# Shaping a minibinder for phosphoglycolate phosphatase

The target is a bacterial phosphoglycolate phosphatase, an enzyme that removes phosphate from 2-phosphoglycolate.

Target sequence: MNNFEAVLFDLDGTLVDFQWDLDEAIPEICAILSDAGMDMARYGDPPSYVSLFNLTRDITDQWINRDALEDARKLLAKLDDVYNRYDQDAMKRWQPYPDTRSTLTRLVKEGFRLGVVSNCGREAVHGILARFNLIDFFEIILSRQDMSRLKPHPESLGLALKTLSLSPEKVLFVGDSINDILAADNTGMAACFLSCGESRITGLSATLNVNHISRLSDLLKIL

Starting binder, 65 residues: MEEKREELKKLLEKLIEKGLISVLDVNSKSGTVVVSLEENLVYIKGQVFYVPREVAEEALKILKR

A model of the two together, with the target as the first chain:
Amino acid sequence: MNNFEAVLFDLDGTLVDFQWDLDEAIPEICAILSDAGMDMARYGDPPSYVSLFNLTRDITDQWINRDALEDARKLLAKLDDVYNRYDQDAMKRWQPYPDTRSTLTRLVKEGFRLGVVSNCGREAVHGILARFNLIDFFEIILSRQDMSRLKPHPESLGLALKTLSLSPEKVLFVGDSINDILAADNTGMAACFLSCGESRITGLSATLNVNHISRLSDLLKIL
Amino acid sequence: MEEKREELKKLLEKLIEKGLISVLDVNSKSGTVVVSLEENLVYIKGQVFYVPREVAEEALKILKR
Repeated sequence: MNNFEAVLFDLDGTLVDFQWDLDEAIPEICAILSDAGMDMARYGDPPSYVSLFNLTRDITDQWINRDALEDARKLLAKLDDVYNRYDQDAMKRWQPYPDTRSTLTRLVKEGFRLGVVSNCGREAVHGILARFNLIDFFEIILSRQDMSRLKPHPESLGLALKTLSLSPEKVLFVGDSINDILAADNTGMAACFLSCGESRITGLSATLNVNHISRLSDLLKIL
Repeated sequence: MEEKREELKKLLEKLIEKGLISVLDVNSKSGTVVVSLEENLVYIKGQVFYVPREVAEEALKILKR
């Protein structure tokens, strides 16, 4: 028996199939950062979309004099243009899973409040939810432009809790990557890992409470 | 598991001192330890370490012992 009142979802790989072209995006972002003088070894090897975003912001937050602030603004704007382009590219291919709508419909009927919390950009998130007539299921929709840091950082899920006025034990976060699981853990939420998405989890401690599902409709069995 | 956490922490701290990896502090009190080969990361004591694949593999071996 669980006590959940709300279910929050990632987008890419969770509500719709995973389509972000990481193989093209990551080298492009790395080239921009390298040209700006960043120590690329510090980003992981290979780096991830999230490491490139979050660590760059940690670094540029320390650029506090007037000239450095302008350099940071220009660098981040250039990177944001890349992130937005790959969002728009993914939108061309995104499709809901066969059971996305029916699962969301049943959850609303069961009385759950629903939301989306995605590392993808605002226009792409809202655009794809509107395109597939999913937008009205969600009480809250948070995207990359709402945040200073991406999941696994707790900021986005923390903002969702504040907006919903719910304590973390009343909320389940559903995602398809380790970043979703860690973000939920970092905020005290339970997590549900959808195994048909972006990644596989290889190495969890015994203290991490994660439900695993292979399709969204399996949520109805655990909620 | 605390012995494994300390062993893993020592590995990561050594690499940080050498300037070879970076850490994202998420200011969490979680006791969870996670290694992801897909993301090349180690999560421990509220910190996310972005590491070379080789280091992620070593971390996973430590956890699985």

The site spans helices and loops. The target offers hydrophobic side chains at Leu55, Ile178, Leu182 and Leu208, polar ones at Asn179, Asp185 and Asn186, and exposed backbone around Arg42, Asp45 and Thr202.

All structures and binding effects here are inferred by computation, not observed in experiments. Each trial alters the incumbent, the best design so far. Changed residues always belong to the binder, and the partners they contact belong to the target.

## Trial 1

The changes are L24M, T32A, S36D and L37F. Leu24 rests on the target's Asn54 and Ser36 on Ile178. Loop residue Thr32 hydrogen-bonds to Asp185 and lies against Leu208, while Leu37's backbone bonds to Thr202. Do these changes weaken or strengthen binding?

Prediction: They strengthen it, and this variant becomes the incumbent.

Met24 keeps Asn54 and also reaches Pro152 and His153. Ala32 retains only Leu208, Asp36 stays on Ile178, and Phe37 grazes Thr202. Methionine's longer reach may help, though no change is tested alone.

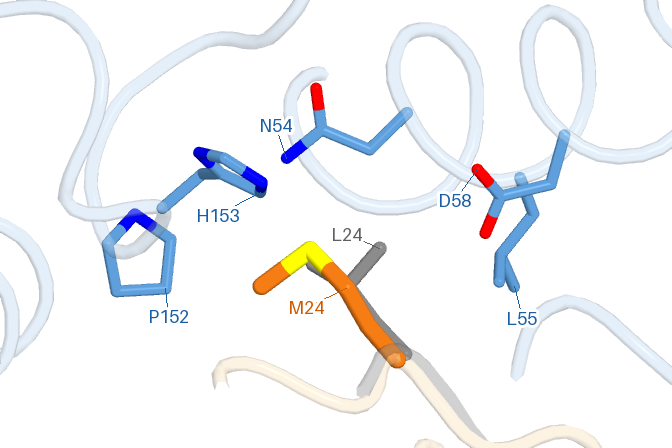
L24M near the target's Asn54, Pro152 and His153, with the old side chain gray, the new one orange and target residues blue. Throughout, dashed lines are the polar contacts of just the one model drawn; some don't hold up in repeat predictions, and the text doesn't count them.

## Trial 2

Next come G31F, F37Y and L41M. Loop residues Gly31 and Phe37 skim the target's Thr207 and Thr202 respectively, and Leu41, in the third strand, sits on Leu182. Does binding get worse or better?

Prediction: Much worse, most likely.

Tyr37 settles against Thr202 and Met41 adds Ile178, while Phe31 gains nothing. The binder's Tyr43 loses its hydrogen bond to Asp185. Replacing a flexible glycine may strain the loop, outweighing the extra packing.

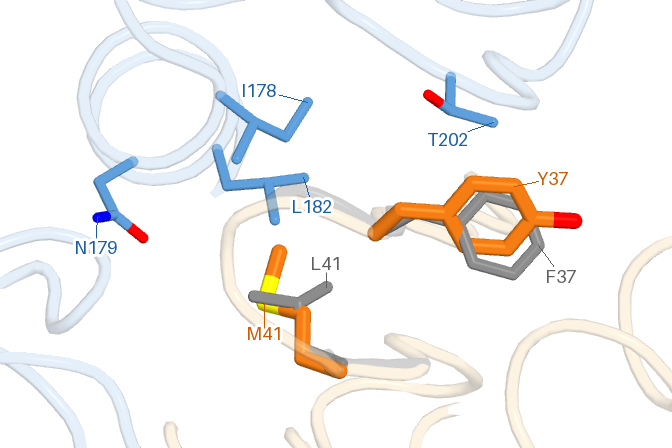
L41M and F37Y with the target's Ile178, Asn179, Leu182 and Thr202.

## Trial 3

Consider S30T, V34L, E38Q and E39R. Ser30 hydrogen-bonds to the target's Asp185, and second-strand Val34 nestles against Ile178 and Leu204. Glu38 brushes Arg200 and its neighbours, while Glu39 bonds to Ser48 and Asn179. What would you anticipate for binding?

Prediction: A steep decline.

No reliable bound arrangement emerges. Reversing the charge at 39 could disrupt its hydrogen bonds, and leucine may crowd position 34.

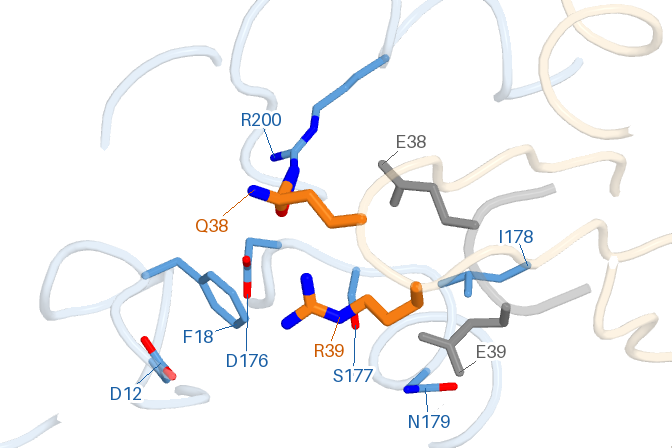
E39R and E38Q near the target's Ile178, Asn179 and Arg200.

## Trial 4

S30Y, E38Y and V48F each introduce a ring. Ser30 bonds to the target's Asp185, Glu38 lies loosely by Glu198, and fourth-strand Val48 just reaches Pro152. Is binding weakened or strengthened?

Prediction: Greatly weakened.

Tyr30 spreads over Asp185, Asn186 and Gly188, bonding to Gly188's backbone instead of Asp185. Tyr38 bonds to Glu198, and Phe48 covers Pro152 and Leu182. However, the binder's Met24, Glu39 and Leu41 lose packing, and Glu39 sits near the like-charged Glu198. The rings seem to displace existing contacts.

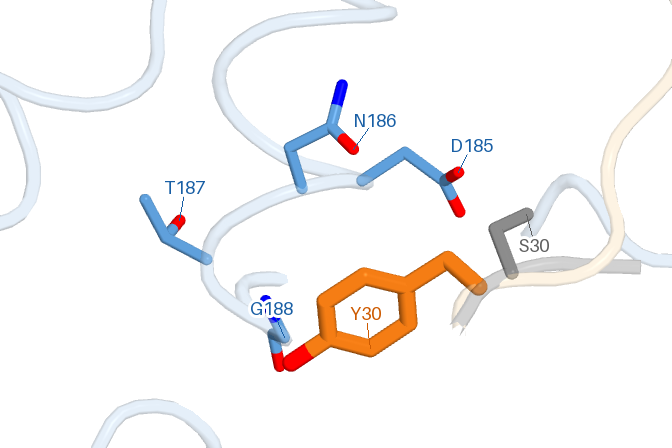
S30Y beside the target's Asp185, Asn186, Thr187 and Gly188.

## Trial 5

This variant carries L15K, Y43F, P52S and K61R. Helix residues Leu15 and Lys61 have no lasting target contact, and Pro52 skims Gly44 and Asp45. Tyr43 lies on Leu182 and Asn186, hydrogen-bonding to Asp185 and Asn186. Can you tell whether binding gets worse or better?

Prediction: Most likely neither, so the incumbent stays.

Phe43 preserves the packing without the hydrogen bonds, suggesting that the ring matters more than the hydroxyl. Ser52 grazes Asp45, and Lys15 and Arg61 remain uninvolved.

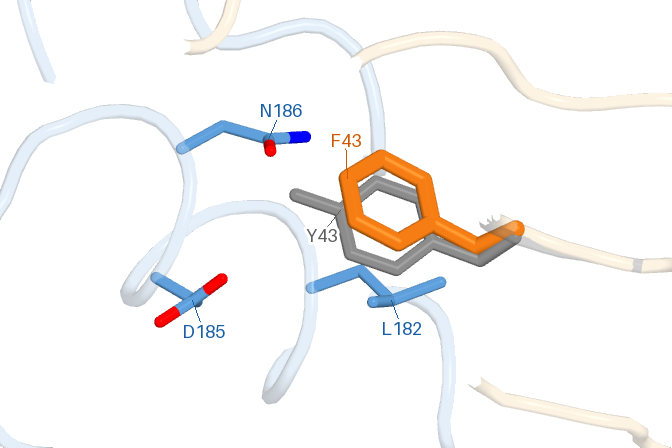
Y43F with the target's Leu182, Asp185 and Asn186.

## Trial 6

Now take A32V, V34T and V51I. Ala32 rests on the target's Leu208, Val34 on Ile178 and Leu204, and Val51 pairs backbones with Asp45. If you tried these, what would you expect of binding?

Prediction: A large decline.

The binder finds no dependable placement. Threonine resembles valine in shape but brings a hydroxyl to a hydrophobic patch, a plausible cost. The added bulk at 32 or 51 could also contribute.

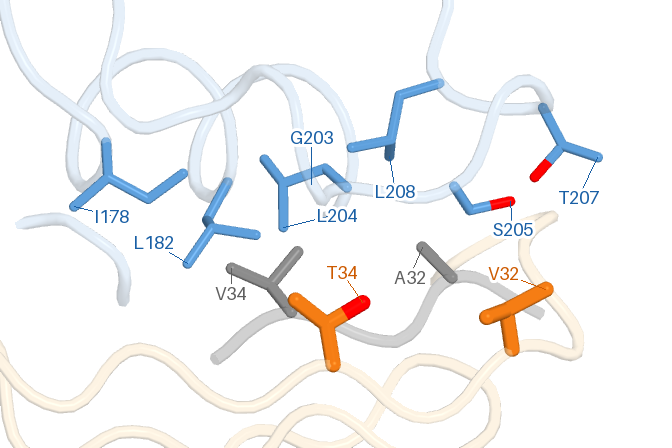
V34T and A32V near the target's Ile178, Leu182, Leu204 and Leu208.

## Trial 7

The changes are V33M, V35T, E39D and P52S. Val33 brushes the target's Gly203 to Ser205, and Val35's backbone bonds to Thr202. Glu39 bonds to Ser48 and Asn179 while leaning on Ile178, and Pro52 skims Asp45. Do they weaken or strengthen binding?

Prediction: They weaken it sharply.

The modelled complex is too uncertain to show contacts. Aspartate keeps the charge at 39 but may be too short to reach the same partners.

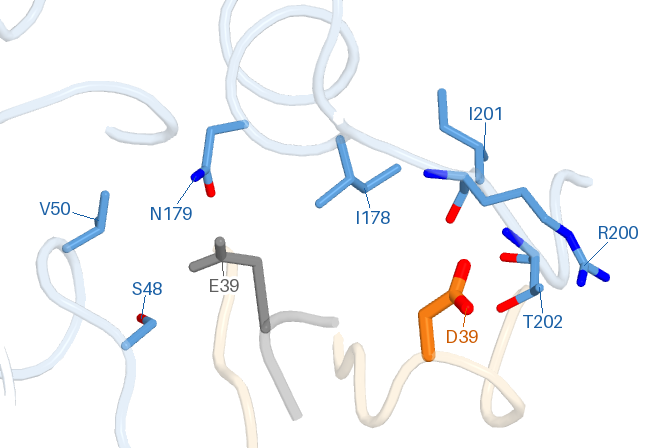
E39D, overlaid on the incumbent's pose, near the target's Ser48, Ile178 and Asn179.

## Trial 8

I21L, V51L and V55I exchange hydrophobic side chains. Ile21 lightly touches the target's Arg42, Val51 pairs backbones with Asp45, and helix residue Val55 has no regular partner. Is binding worse or better?

Prediction: Far worse, most likely.

Leu51 keeps the backbone bond, Leu21 drifts off Arg42, and Ile55 stays clear of the target. These small differences do not explain so large a drop.

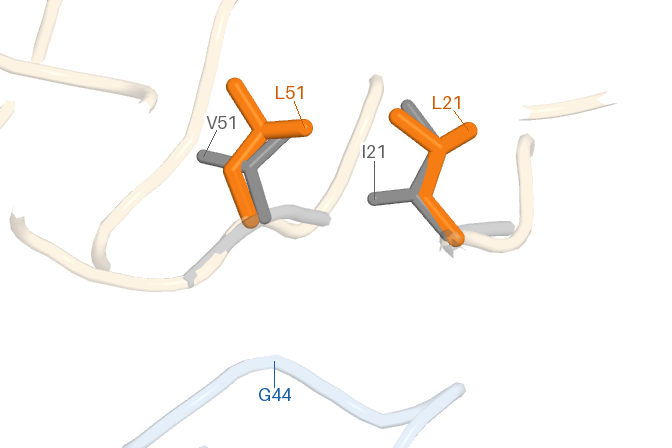
V51L and I21L, with the target's Gly44.

## Trial 9

Consider L20V, I21L, S22P and R53K. Leu20 and Ile21 graze the target's Arg42. First-strand Ser22 hydrogen-bonds to Arg42 and rests on Leu55, while Arg53 pairs backbones with Asp45. What outcome for binding would you anticipate?

Prediction: A decline.

Val20 stays peripheral, and Leu21 gains a backbone bond to Arg42 and packing on Arg42, Leu55 and Ile59. But Pro22, unable to donate hydrogen bonds, loses Arg42, and Lys53 only brushes Asp45. The binder's Val26 and Ser28 also slip off Asn186. The losses apparently outweigh the gains.

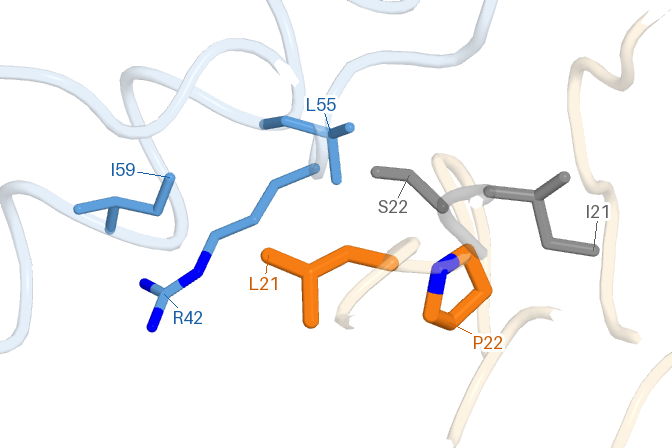
I21L and S22P near the target's Arg42, Leu55 and Ile59, with the old binder overlaid on the new pose.

## Trial 10

This variant combines N27G, P52S and K61R. Loop residue Asn27 and helix residue Lys61 lack steady target partners, and Pro52 skims Gly44 and Asp45. Does it weaken or strengthen binding?

Prediction: It strengthens binding and becomes the incumbent.

Gly27 grazes Asn186, Ser52 grazes Asp45, and Arg61 remains uninvolved. The binder's Ser28 and the backbone of its Lys29 now bond to Asp185, while Ser28 and Tyr43 release Asn186. Glycine may let the loop curl around Asp185. The other two changes also appear in the neutral trial 5, which points toward N27G without isolating it.

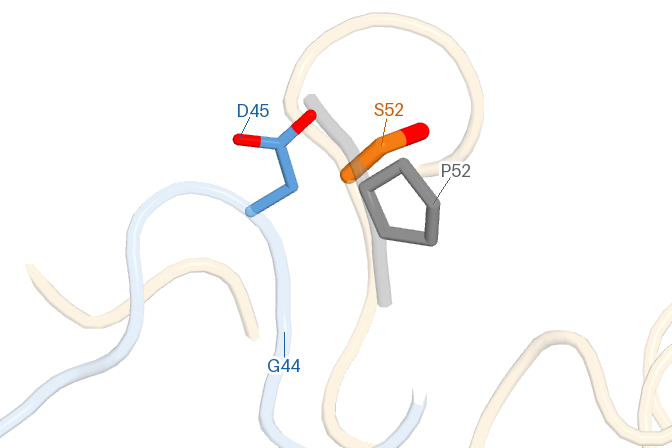
P52S beside the target's Gly44 and Asp45.

## Trial 11

Next come V26E, D36Q, E38K and S52E. Val26 sits against the target's Pro154 and Asn186, Asp36 against Ile178, and Glu38 against Arg200. Ser52 brushes Asp45. Does binding get worse or better?

Prediction: Much worse, most likely.

No convincing complex is modelled. Charge is a plausible cause: Lys38 could repel Arg200, Glu52 could repel Asp45, and Glu26 puts a carboxylate where valine packed.

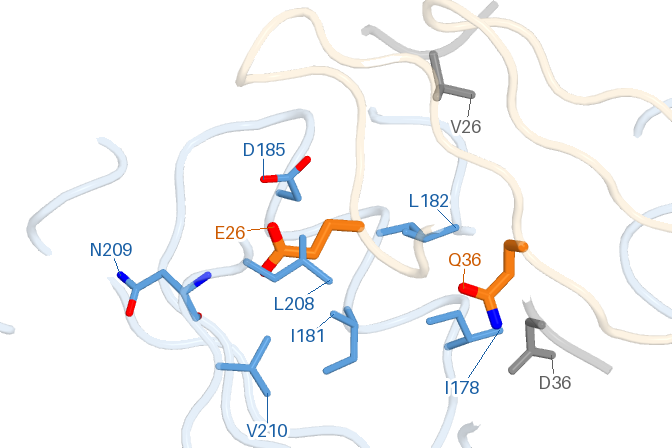
V26E and D36Q, overlaid on the incumbent's pose, near the target's Ile178, Leu182 and Asp185.

## Trial 12

V26T, A32N and V35Q add polar groups. Val26 contacts the target's Pro154 and Asn186, Ala32 contacts Leu208, and Val35 skims Thr202 and Gly203. What would you expect for binding?

Prediction: A steep decline.

Thr26 hydrogen-bonds to Asn186, Asn32 to Asp185 and Thr207, and Gln35 pairs backbones with Gly203. Yet the binder's Ser28 and Lys29 lose their bonds to Asp185. Asn32 may compete for that aspartate, displacing a more useful grip.

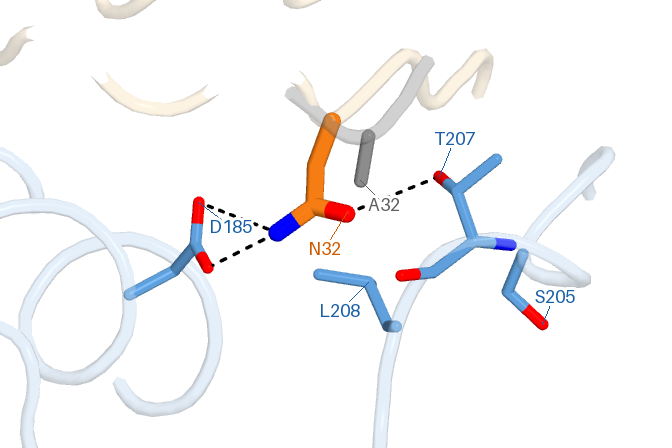
A32N with the target's Asp185, Ser205, Thr207 and Leu208.

## Trial 13

The changes are V34N, E38Q and Y50V. Val34 rests on the target's Ile178 and Leu182, Glu38 on Arg200, and fourth-strand Tyr50 on Ser51 and Leu55. Do they weaken or strengthen binding?

Prediction: They weaken it greatly.

The binder's position becomes uncertain. Asparagine probably suits the hydrophobic patch poorly, and valine offers less surface than tyrosine. Since variants with leucine or threonine at 34 also fare badly, both size and polarity may matter there.

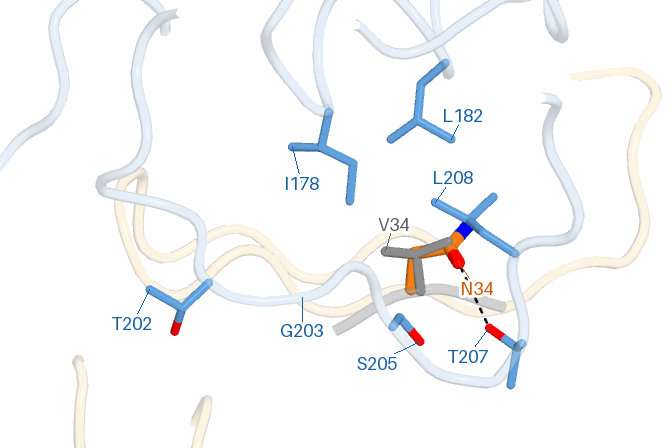
V34N near the target's Ile178, Leu182 and Thr202.

## Trial 14

Now take D25E, V33A and V51N. First-strand Asp25 has no lasting partner, Val33 brushes the target's Gly203 and Ser205, and Val51 pairs backbones with Asp45. Is binding worse or better?

Prediction: Far worse, most likely.

Glu25 grazes His153, Ala33 stays marginal, and Asn51 keeps the backbone bond. The binder's Ser30 loses its backbone bond to Asp185, though Tyr43 regains Asn186. The contacts leave the size of the drop unexplained, but the valines may support the binder's own shape.

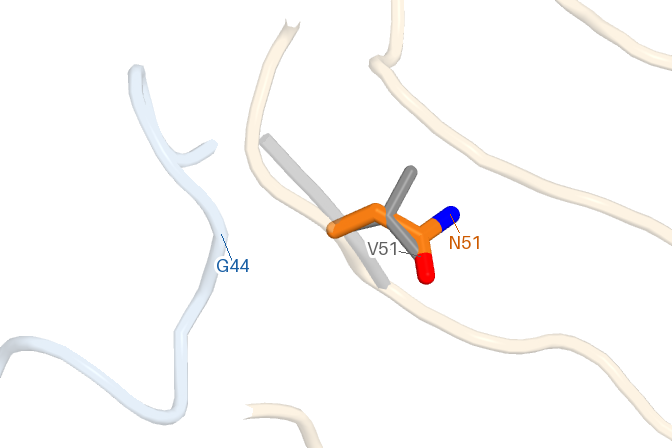
V51N with the target's Gly44.

## Trial 15

Consider F37L, E38P, Y43T and R53L. Phe37 and Arg53 bond through their backbones to the target's Thr202 and Asp45 respectively. Glu38 lies against Arg200, and Tyr43 covers Leu182 and bonds to Asp185. What would you anticipate for binding?

Prediction: A large decline.

No trustworthy arrangement appears. Unlike phenylalanine in trial 5, threonine removes the ring at 43, and proline may distort the loop at 38.

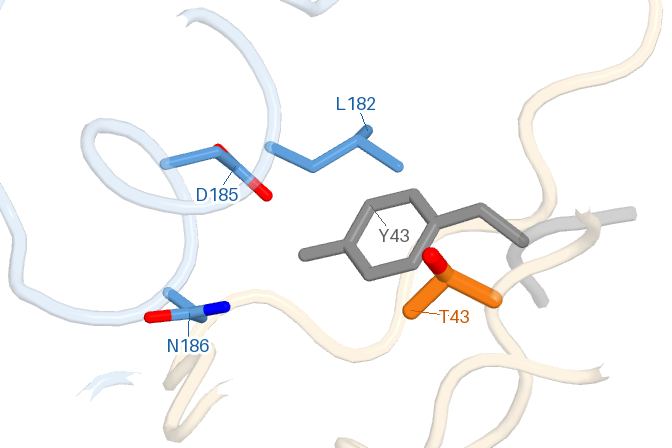
Y43T, overlaid on the incumbent's pose, with the target's Leu182, Asp185 and Asn186.

## The resulting design

The best design comes from trial 10 and carries L24M, N27G, T32A, S36D, L37F, P52S and K61R. It is predicted to bind far better than the start, with a confidently modelled interface.

Final sequence: MEEKREELKKLLEKLIEKGLISVMDVGSKSGAVVVDFEENLVYIKGQVFYVSREVAEEALRILKR

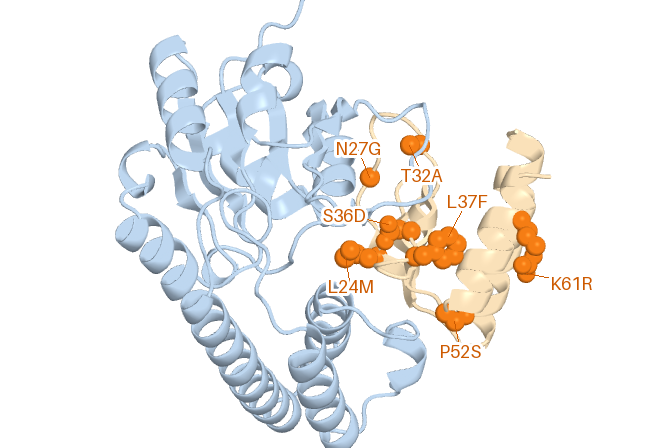
The final complex, with the target pale blue, the binder pale orange and side chains that differ from the start as orange spheres.

## What this target wants

Because the changes come in groups, these preferences are inferences. The predictions favor hydrophobic cover for the target's Ile178 and Leu182, supplied by the binder's Val34, Leu41 and an aromatic ring at 43. Nearby, they favor a flexible loop with Gly27, so that Ser28, Ser30 and the Lys29 backbone can grip Asp185, and a small Ala32 against Leu208.

Elsewhere on the binder, they favor Glu39 reaching the target's Ser48 and Asn179, Glu38 beside Arg200, and Met24 spanning Asn54 and Pro152. Ser22 bonds to Arg42, Val26 rests on Pro154, and Tyr50 covers Leu55, while the backbones of Val51 and Arg53 hold Asp45.

The predictions discourage replacing the binder's Val34 or Val51, adding bulk at positions 30 to 32, reversing the charge at 38 or 39, and placing proline at 22 or 38. Above all, they disfavor new contacts that come at the expense of established packing or the loop's hold on the target's Asp185.